Biochemist: The target is a YgjP-like metallopeptidase domain-containing protein from bacterium 1XD42-8, possibly just one domain of it: MQINLSGNKYTVEKKPNRIVLTAPEGATTEGKEQALTEWYRTELKRVLKPVFDDCKTRTGIDAEEVRIKKMKTRWGTCNIEKRRIWVNLQLVKKPPECLEYIIIHELVHLIESTHTNRFSALVEEHCPTWKDAKKLLTELPLDYIEKGDIFGDEE

The starting design is a 63-residue minibinder: QNYRIEIYYYFKNGRLFHFIVEERNGKYSLFYYLFGKKYSFKGLTREEVEEIIEKVIKILDSQ

This is the structural model for those sequences.
């Protein structure tokens, strides 16, 4: 995938156990991270549609919109009035069951707005593996990977 | 002129580890964090990079 940012051309390619970023000489850490972020956004868009369609079928709950946003403090949000859910861009870096869990969690908010016993029962019914996904998201918090700074001290 | 950056991901026991490999003109640099410490190597061949990554993964697997 070729990515153009501020007149710079980057290439990102996925391999079985790695991602290969090709950057121009003199690329800044910020420019490299932006290029990788755009690749992650495109990748998440690609996988989001089939996962959402599956979650919609399994739950019987539909949203008007499903959007992607990089969020600092949460993995997803739901605007009940607009029937819009947002998923965190960082979910592309997590095992696939994490994206599934977050989508089902936010869809259930359209029926049960607060975390009641009914909310938990609906999530468990439609996502039996939800405890494993929640554990992974708790153990790999939003700040964990970003604290490792992919391109920080490269010289 | 372009240079290449490879990001190796290794997931084990609920933790994500990654290795940064930079290639310039056939020479490789590798860095990673292990137990809170940063390790950095320069002037490697690709074979040396992969050997170090494999060795670190074995250490992580022994945990």
């Amino acid at each position: 995938m070729q990515i153009n940012l501020s007149g710079n051309k980057y290439t990102v390619e996925k391999k079985p156990n790695r991602i290969v970023l090709t950057a121009p000489e003199g690329a800044t850490t910020e420019g490299k991270e932006q290029a990788l972020t755009e690749w992650y956004r495109t990748e998440l868009k690609r996988v989001l549609k089939p996962v959402f369609d599956d979650c919609k079928t399994r739950t019987g709950i539909d949203a008007e919109e499903v959007r992607i946003k990089k969020m600092k403090t949460r993995w997803g949000t739901c605007n009940i009035e607009k029937r819009r859910i947002w998923v965190n861009l960082q979910l592309v870096k997590k095992p696939p069951e994490c994206l599934e869990y977050i989508i089902i969690h936010e869809l259930v908010h359209l029926i049960e707005s607060t975390h009641t016993n009914r909310f938990s029962a609906l999530v468990e019914e439609h996502c039996p593996t939800w405890k494993d996904a929640k554990k992974l998201l708790t153990e790999l918090p939003l700040d964990y990977i970003e604290k490792g700074d992919i391109f920080g001290d490269e010289e | 002129q372009n240079y290449r950056i490879e990001i190796y991901y290794y997931f084990k026991n609920g933790r994500l580890f990654h290795f940064i490999v930079e290639e310039r003109n056939g020479k490789y640099s590798l860095f990673y964090y292990l137990f809170g410490k940063k390790y950095s190597f320069k002037g490697l061949t690709r074979e040396e990079v992969e050997e170090i990554i494999e060795k670190v993964i074995k250490i992580l697997d022994s945990q």

Where do they meet?

Structural biologist: The binder's first strand pairs, backbone to backbone, with the target stretch from Asn17 to Glu25. Binder side chains also reach target helix residues Lys32, Leu36 and Tyr40, and target loops around Pro95 and Ile150. Every structure and every verdict on binding here comes from computation, with no measurement behind it.

Biochemist: What happens to the binder with p.Tyr3Gly, p.Tyr9Gly and p.Ile20Ser?

Structural biologist: They are expected to hurt badly. In the starting design, Tyr3 lies against target Ala23, Pro24 and Glu25 and hydrogen-bonds to target Lys32. Tyr9 touches target Ile19 and bonds to target Tyr40, while Ile20, on the second strand, meets target Ile150. The mutant cannot be placed reliably. Glycines remove side chains and tend to loosen strands, which may explain it.

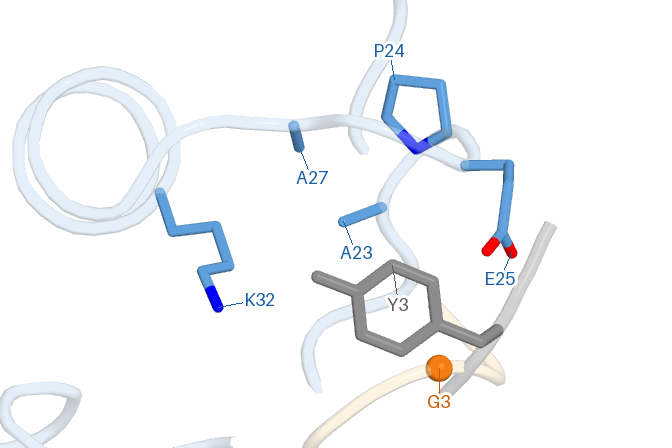
The p.Tyr3Gly variant overlaid on the starting pose near target Ala23, Pro24, Glu25 and Lys32, with the old side chain gray, the new one orange and target residues blue. Each close-up shows one of several predicted models, with close polar atoms joined by dashes; the description keeps to bonds found in a majority of the models.

Biochemist: And p.Arg15Trp with p.Leu16Val, on the second strand?

Structural biologist: That pair is expected to hurt. Binder Arg15 only grazes target Leu140, and binder Leu16 rests on target Ile145. The shorter valine may not reach as far, but with no dependable model of the complex, either mutation could be responsible.

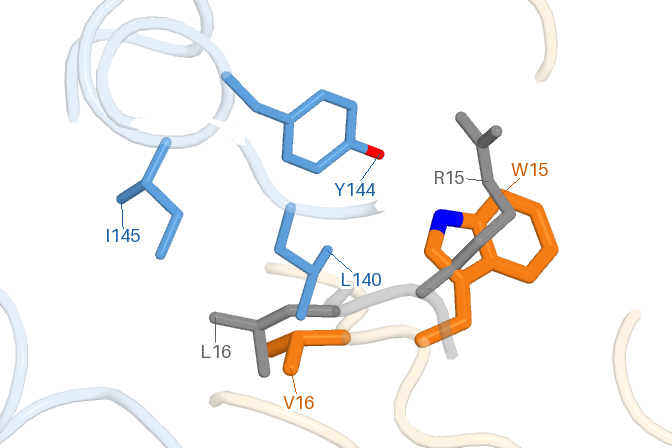
Mutations p.Leu16Val and p.Arg15Trp overlaid on the starting pose, near target Leu140, Tyr144 and Ile145.

Biochemist: How about p.Ile5Gly and p.Phe11Tyr?

Structural biologist: Again, they are expected to hurt. Binder Ile5 nestles among target Leu21, Lys32 and Phe151, and binder Phe11 sits on target Pro95. The new pose is uncertain. Emptying a largely hydrophobic niche seems a likelier cause than adding a hydroxyl to a ring.

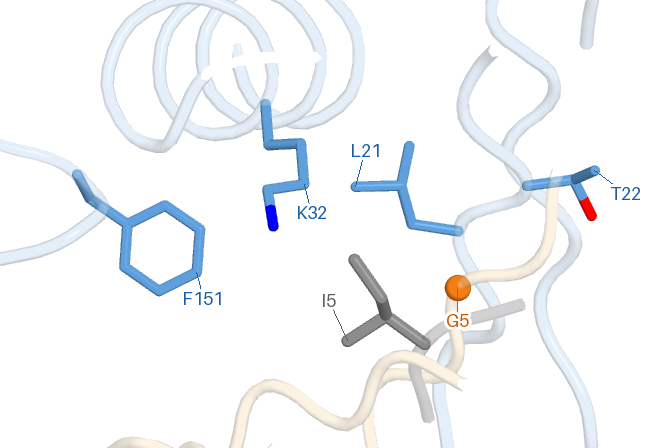
Mutation p.Ile5Gly near target Leu21, Thr22, Lys32 and Phe151.

Biochemist: What about three neighbors, p.Glu6Asp, p.Ile7Leu and p.Tyr8Trp?

Structural biologist: Together they are expected to hurt. Binder Glu6 forms a salt bridge with target Arg18, Ile7 contacts target Leu36, Ile150 and Phe151, and Tyr8 lies over target Asn17 and Arg18. No trustworthy pose emerges. Each mutation keeps the chemical class, so reach and shape may matter along this strand.

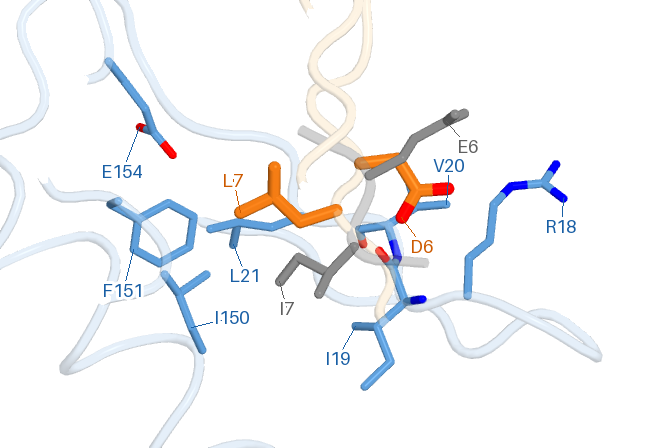
Mutations p.Ile7Leu and p.Glu6Asp overlaid on the starting pose, near target Arg18, Ile19, Ile150 and Phe151.

Biochemist: Suppose p.Tyr8Asp comes with p.Leu16Val.

Structural biologist: That design is expected to hurt binding severely, and its placement is unresolved. Aspartate might seem a natural partner for target Arg18, but it lacks the broad ring that covers that residue and target Asn17. Binder Leu16, against target Ile145, is also shortened, so the blame cannot be assigned.

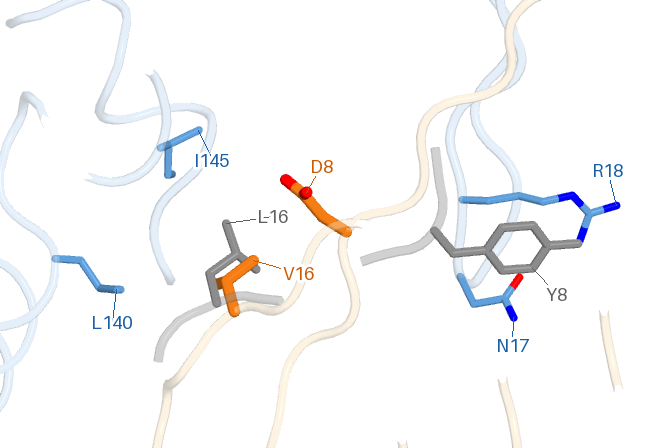
Mutations p.Tyr8Asp and p.Leu16Val overlaid on the starting pose, near target Asn17, Arg18, Leu140 and Ile145.

Biochemist: What do p.Tyr3Glu and p.Phe11Arg do?

Structural biologist: They are expected to make little difference. Binder Glu3 keeps the backbone bond to target Ala23 and trades the ring's packing for a salt bridge with target Lys32. Binder Arg11 leaves target Pro95 and hydrogen-bonds to the backbone of target Lys93. Gains and losses may cancel, and the starting design remains the working design.

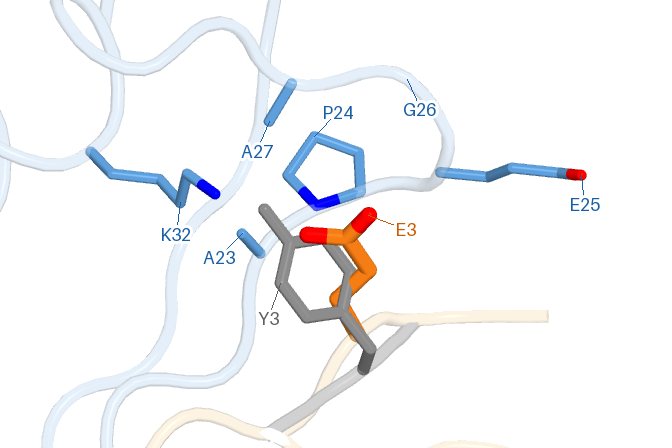
Mutation p.Tyr3Glu near target Ala23, Pro24, Glu25 and Lys32.

Biochemist: And p.Ile7Trp with p.Phe31Tyr?

Structural biologist: Those are expected to hurt, with no convincing pose. Tryptophan may be too bulky for the space binder Ile7 occupies by target Leu36, Ile150 and Phe151. Binder Phe31, on the third strand, only brushes target Asp149 and Ile150, though its mutation could contribute.

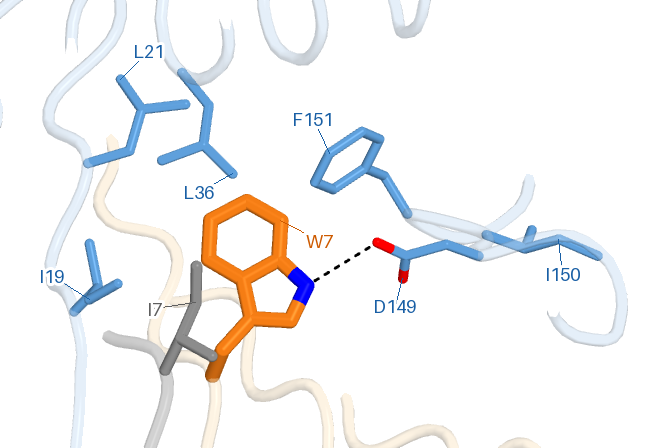
Mutation p.Ile7Trp near target Ile19, Leu36, Ile150 and Phe151.

Biochemist: How do p.Arg4Lys and p.His18Glu fare?

Structural biologist: No real change is expected, so neither is kept. Binder Lys4 lies on target Val20 just as arginine does. Binder Glu18 exchanges the histidine's faint contact with target Ile150 for a salt bridge to target Lys93. Surface ion pairs compete with water, which may limit the gain.

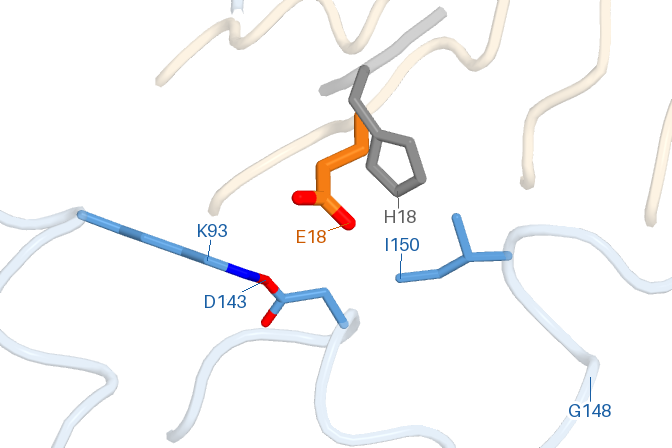
Mutation p.His18Glu near target Lys93, Asp143 and Ile150.

Biochemist: What about p.Gln1Ser and p.Tyr9Glu?

Structural biologist: These are expected to help, and both enter the working design. Binder Ser1 preserves the backbone bond to target Glu25. Binder Glu9 still hydrogen-bonds to target Tyr40, but loses the packing on target Ile19 and the backbone bond to target Asn17. Meanwhile, binder Ile7 picks up target Ile19, and binder Phe11 meets target Lys93. These shifts don't clearly explain the improvement.

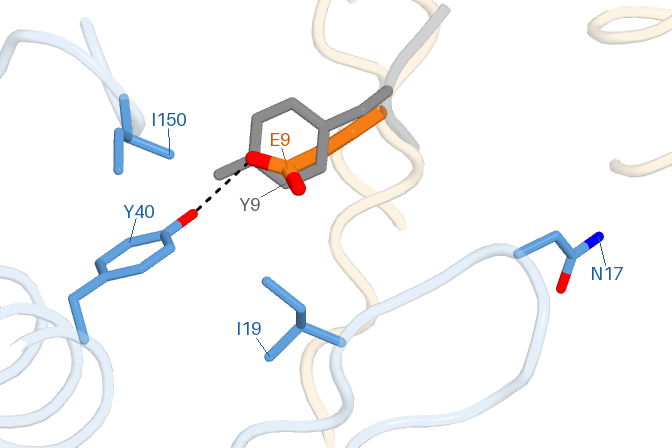
Mutation p.Tyr9Glu near target Asn17, Ile19 and Tyr40.

Biochemist: On that background, what do p.Glu6Trp and p.Ser40Tyr do?

Structural biologist: They are expected to hurt. Binder Trp6 spreads over target Arg18 and Val20 but forfeits the salt bridge, and binder Ile7 loses target Phe151. Binder position 40, on the fourth strand, makes no lasting contact either way. A polar partner may suit target Arg18 better than a large ring.

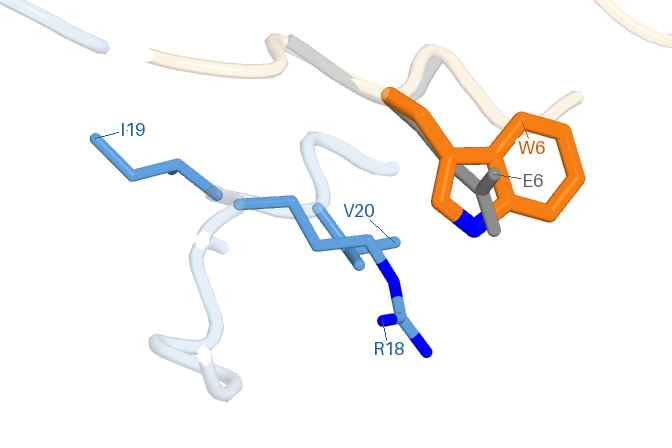
Mutation p.Glu6Trp near target Arg18, Ile19 and Val20.

Biochemist: And p.Ile7Met with p.Arg15Met?

Structural biologist: This combination is also expected to hurt. Binder Met7 retains the backbone bond and target Leu36, and reaches target Tyr40, but no longer packs against target Ile19, Ile150 or Phe151. Binder Met15 finds target Pro141. Isoleucine's compact, branched shape plausibly fits position 7 better, although that mutation never appears alone.

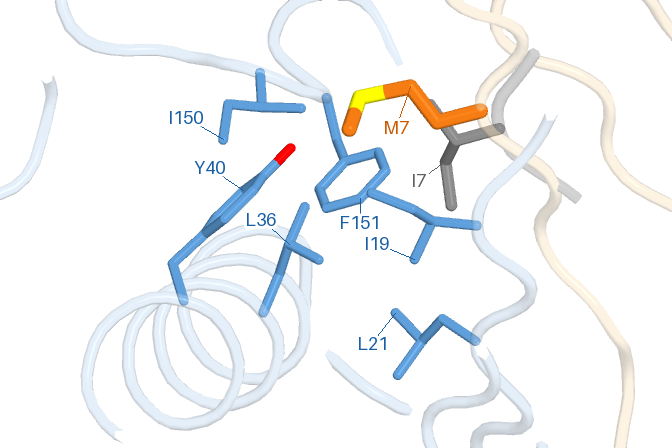
Mutation p.Ile7Met near target Ile19, Leu36, Tyr40, Ile150 and Phe151.

Biochemist: How about p.Ile5Val and p.Arg46Lys?

Structural biologist: The expected effect is neutral, and the working design stands. Binder Val5 loses target Lys32 but holds target Leu21 and Phe151, suggesting that a smaller branched hydrophobe suffices. In the binder's helix, Lys46 avoids the arginine's close approach to the like-charged target Arg18, without an evident net benefit.

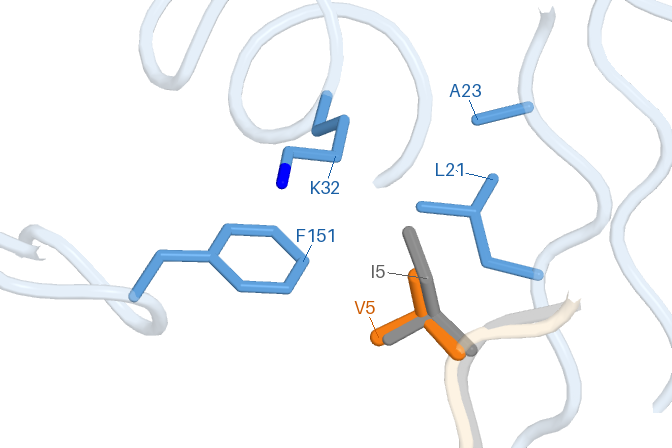
Mutation p.Ile5Val near target Leu21, Lys32 and Phe151.

Biochemist: What comes of p.Asn2Asp and p.Glu6Gln?

Structural biologist: They are expected neither to help nor to hurt, and are not carried forward. Binder Asp2 touches target Thr22 and Ala23, as asparagine does. Binder Gln6 replaces the salt bridge to target Arg18 with a hydrogen bond and adds contact with target Val20. A polar side chain of this length may be enough, even uncharged.

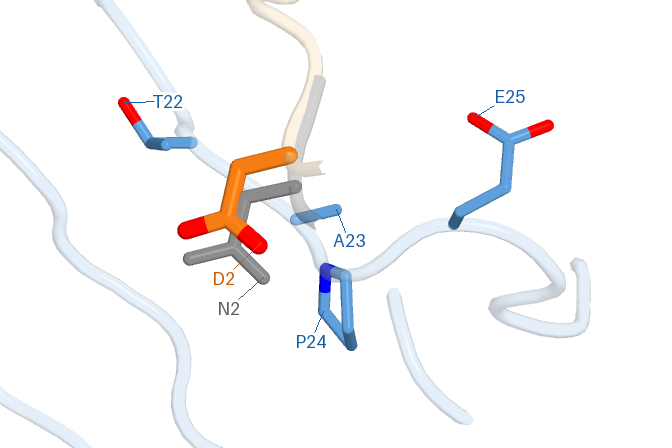
Mutation p.Asn2Asp near target Thr22, Ala23 and Pro24.

Biochemist: Take p.Tyr8Asn, p.Leu16Met and p.Ile20Leu.

Structural biologist: They are expected to hurt a great deal. In the working design, binder Tyr8 covers target Asn17 and Arg18, Leu16 leans on target Lys93, and Ile20 meets target Phe151. The mutant has no reliable pose. Losing the ring at position 8 is again a suspect, but so are the reshaped hydrophobes.

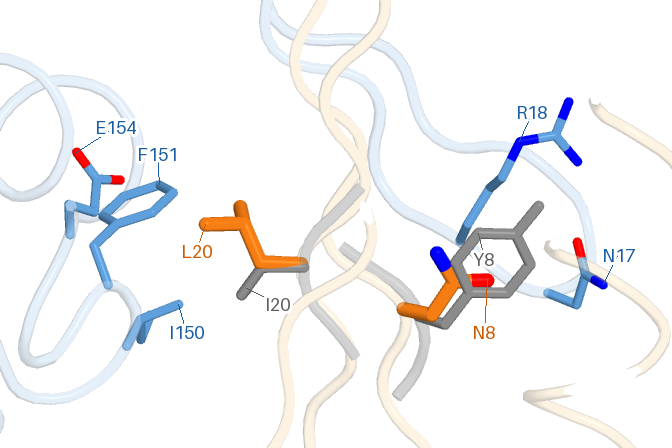
Mutations p.Tyr8Asn and p.Ile20Leu overlaid on the working design's pose, near target Asn17, Arg18, Ile150 and Phe151.

Biochemist: And p.Ile5Lys, p.Glu6Ile and p.Phe31Leu?

Structural biologist: These too are expected to hurt heavily, leaving the pose in doubt. Binder Lys5 would bring a positive charge beside target Leu21, Phe151 and the positive Lys32. Binder Ile6 cannot offer target Arg18 a polar side chain, and binder Leu31 removes a ring that rests on target Phe151. Any of these could contribute.

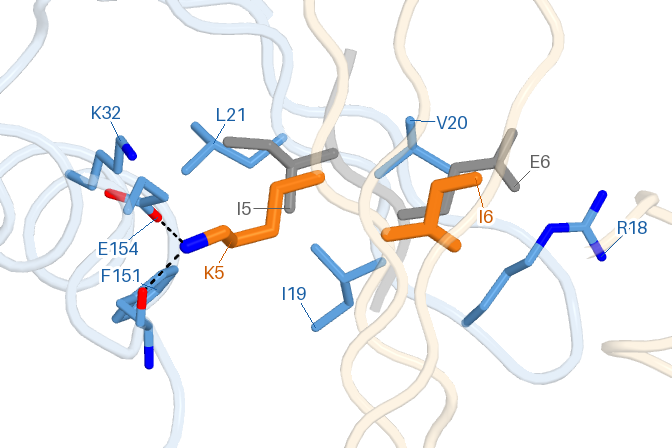
Mutations p.Ile5Lys and p.Glu6Ile near target Arg18, Leu21, Lys32 and Phe151.

Biochemist: What about p.Phe11Trp, p.His18Glu and p.Ser40Phe?

Structural biologist: The set is expected to help, and joins the working design. Binder Trp11 lies on target Lys94 and Pro95, where phenylalanine touches target Lys93. Binder Glu18 leaves target Ile150 to form a salt bridge with that Lys93, and binder Phe40 gains contact with target Glu154. Binder Glu9 loses its bond to target Tyr40 but takes over target Ile19 from binder Ile7. A broad ring and an acid plausibly complement this proline- and lysine-bearing patch, though no single mutation can take the credit.

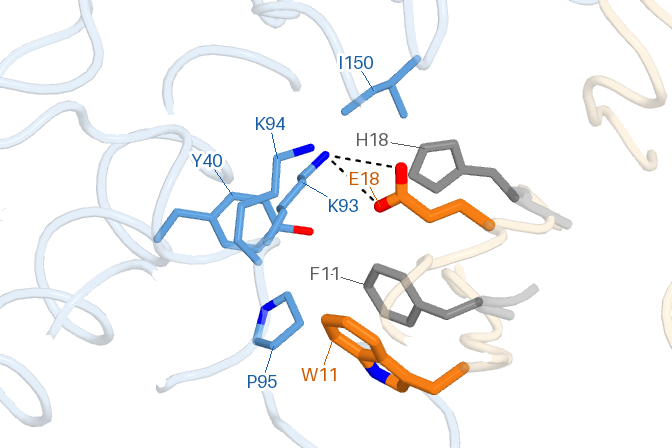
Mutations p.His18Glu and p.Phe11Trp near target Lys93, Lys94, Pro95 and Ile150.

Biochemist: How does p.Tyr3Glu do alongside p.Asn25Arg?

Structural biologist: This pair is expected to help, so both are kept. Binder Glu3 gives up the ring's packing on target Ala23 and Pro24, but forms a salt bridge with target Lys32 and bonds to the backbone of target Gly26. In a binder loop, Arg25 pairs with target Glu25, where asparagine has no steady contact. Binder Glu22 also engages target Lys32. Matched charges may explain the gain, but Glu3 appeared earlier in a neutral design, so context seems to matter.

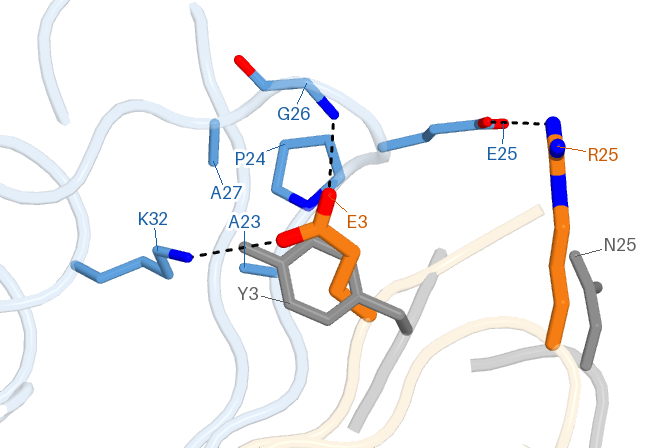
Mutations p.Tyr3Glu and p.Asn25Arg near target Glu25, Gly26 and Lys32.

Biochemist: And p.Ser1Gln with p.Leu16Phe?

Structural biologist: They are expected to hurt sharply. Binder Gln1 keeps the backbone bond to target Glu25 but loses the additional hydrogen bond serine now makes there. Binder Phe16 contacts target Lys93, as leucine does. Such modest differences don't account for so large a drop.

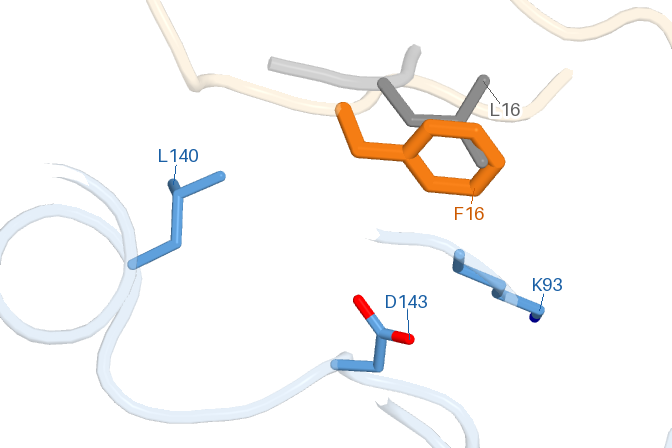
Mutation p.Leu16Phe near target Lys93, Leu140 and Asp143.

Biochemist: What do p.Tyr8Phe and p.Ser62Ala change?

Structural biologist: Binding is expected to stay about level, and neither is adopted. Binder Phe8 covers target Arg18 as tyrosine does, suggesting the hydroxyl is dispensable. Binder position 62, in the helix, has no stable target contact in either form.

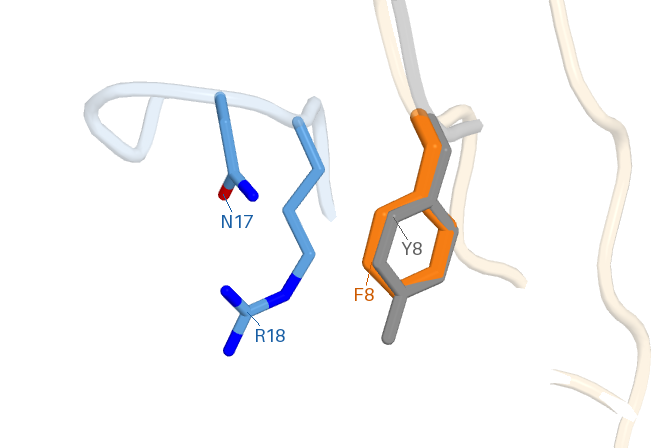
Mutation p.Tyr8Phe near target Asn17 and Arg18.

Biochemist: Which design comes out best overall?

Structural biologist: The one carrying p.Gln1Ser, p.Tyr3Glu, p.Tyr9Glu, p.Phe11Trp, p.His18Glu, p.Asn25Arg and p.Ser40Phe. It is predicted to bind far better than the start, with a confidently modelled interface: SNERIEIYEYWKNGRLFEFIVEERRGKYSLFYYLFGKKYFFKGLTREEVEEIIEKVIKILDSQ

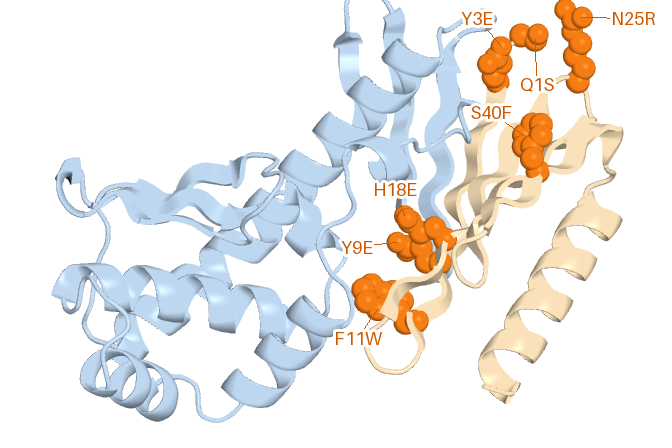
The whole final complex, with the target pale blue, the binder pale orange and side chains that differ from the start as orange spheres.

Biochemist: So what does this target want from a binder?

Structural biologist: The predictions favor a first strand paired with the target's backbone through binder positions 3, 5, 7 and 9, supported by branched hydrophobes. That means isoleucine or valine at 5 against target Leu21 and Phe151, isoleucine at 7 against target Leu36, and isoleucine at 20 against target Ile150 and Phe151. Target Arg18 seems best served by glutamate or glutamine at binder 6 and tyrosine or phenylalanine at binder 8.

Around this core they favor complementary charges. In the final model, binder Glu3 and Glu22 pair with target Lys32, binder Glu9 with target Lys14, and binder Glu18 with target Lys93. Binder Arg24 and Arg25 pair with target Glu25, which also hydrogen-bonds to binder Ser1. Binder Trp11 covers target Lys93 through Pro95, and binder Leu16 also rests on target Lys93.

The predictions disfavor glycine in the pairing strand, lysine at binder 5, hydrophobes at 6, small polar residues at 8, and replacing binder Ile7, Leu16 or Ile20. Since these mutations all come in combinations, each preference remains an inference.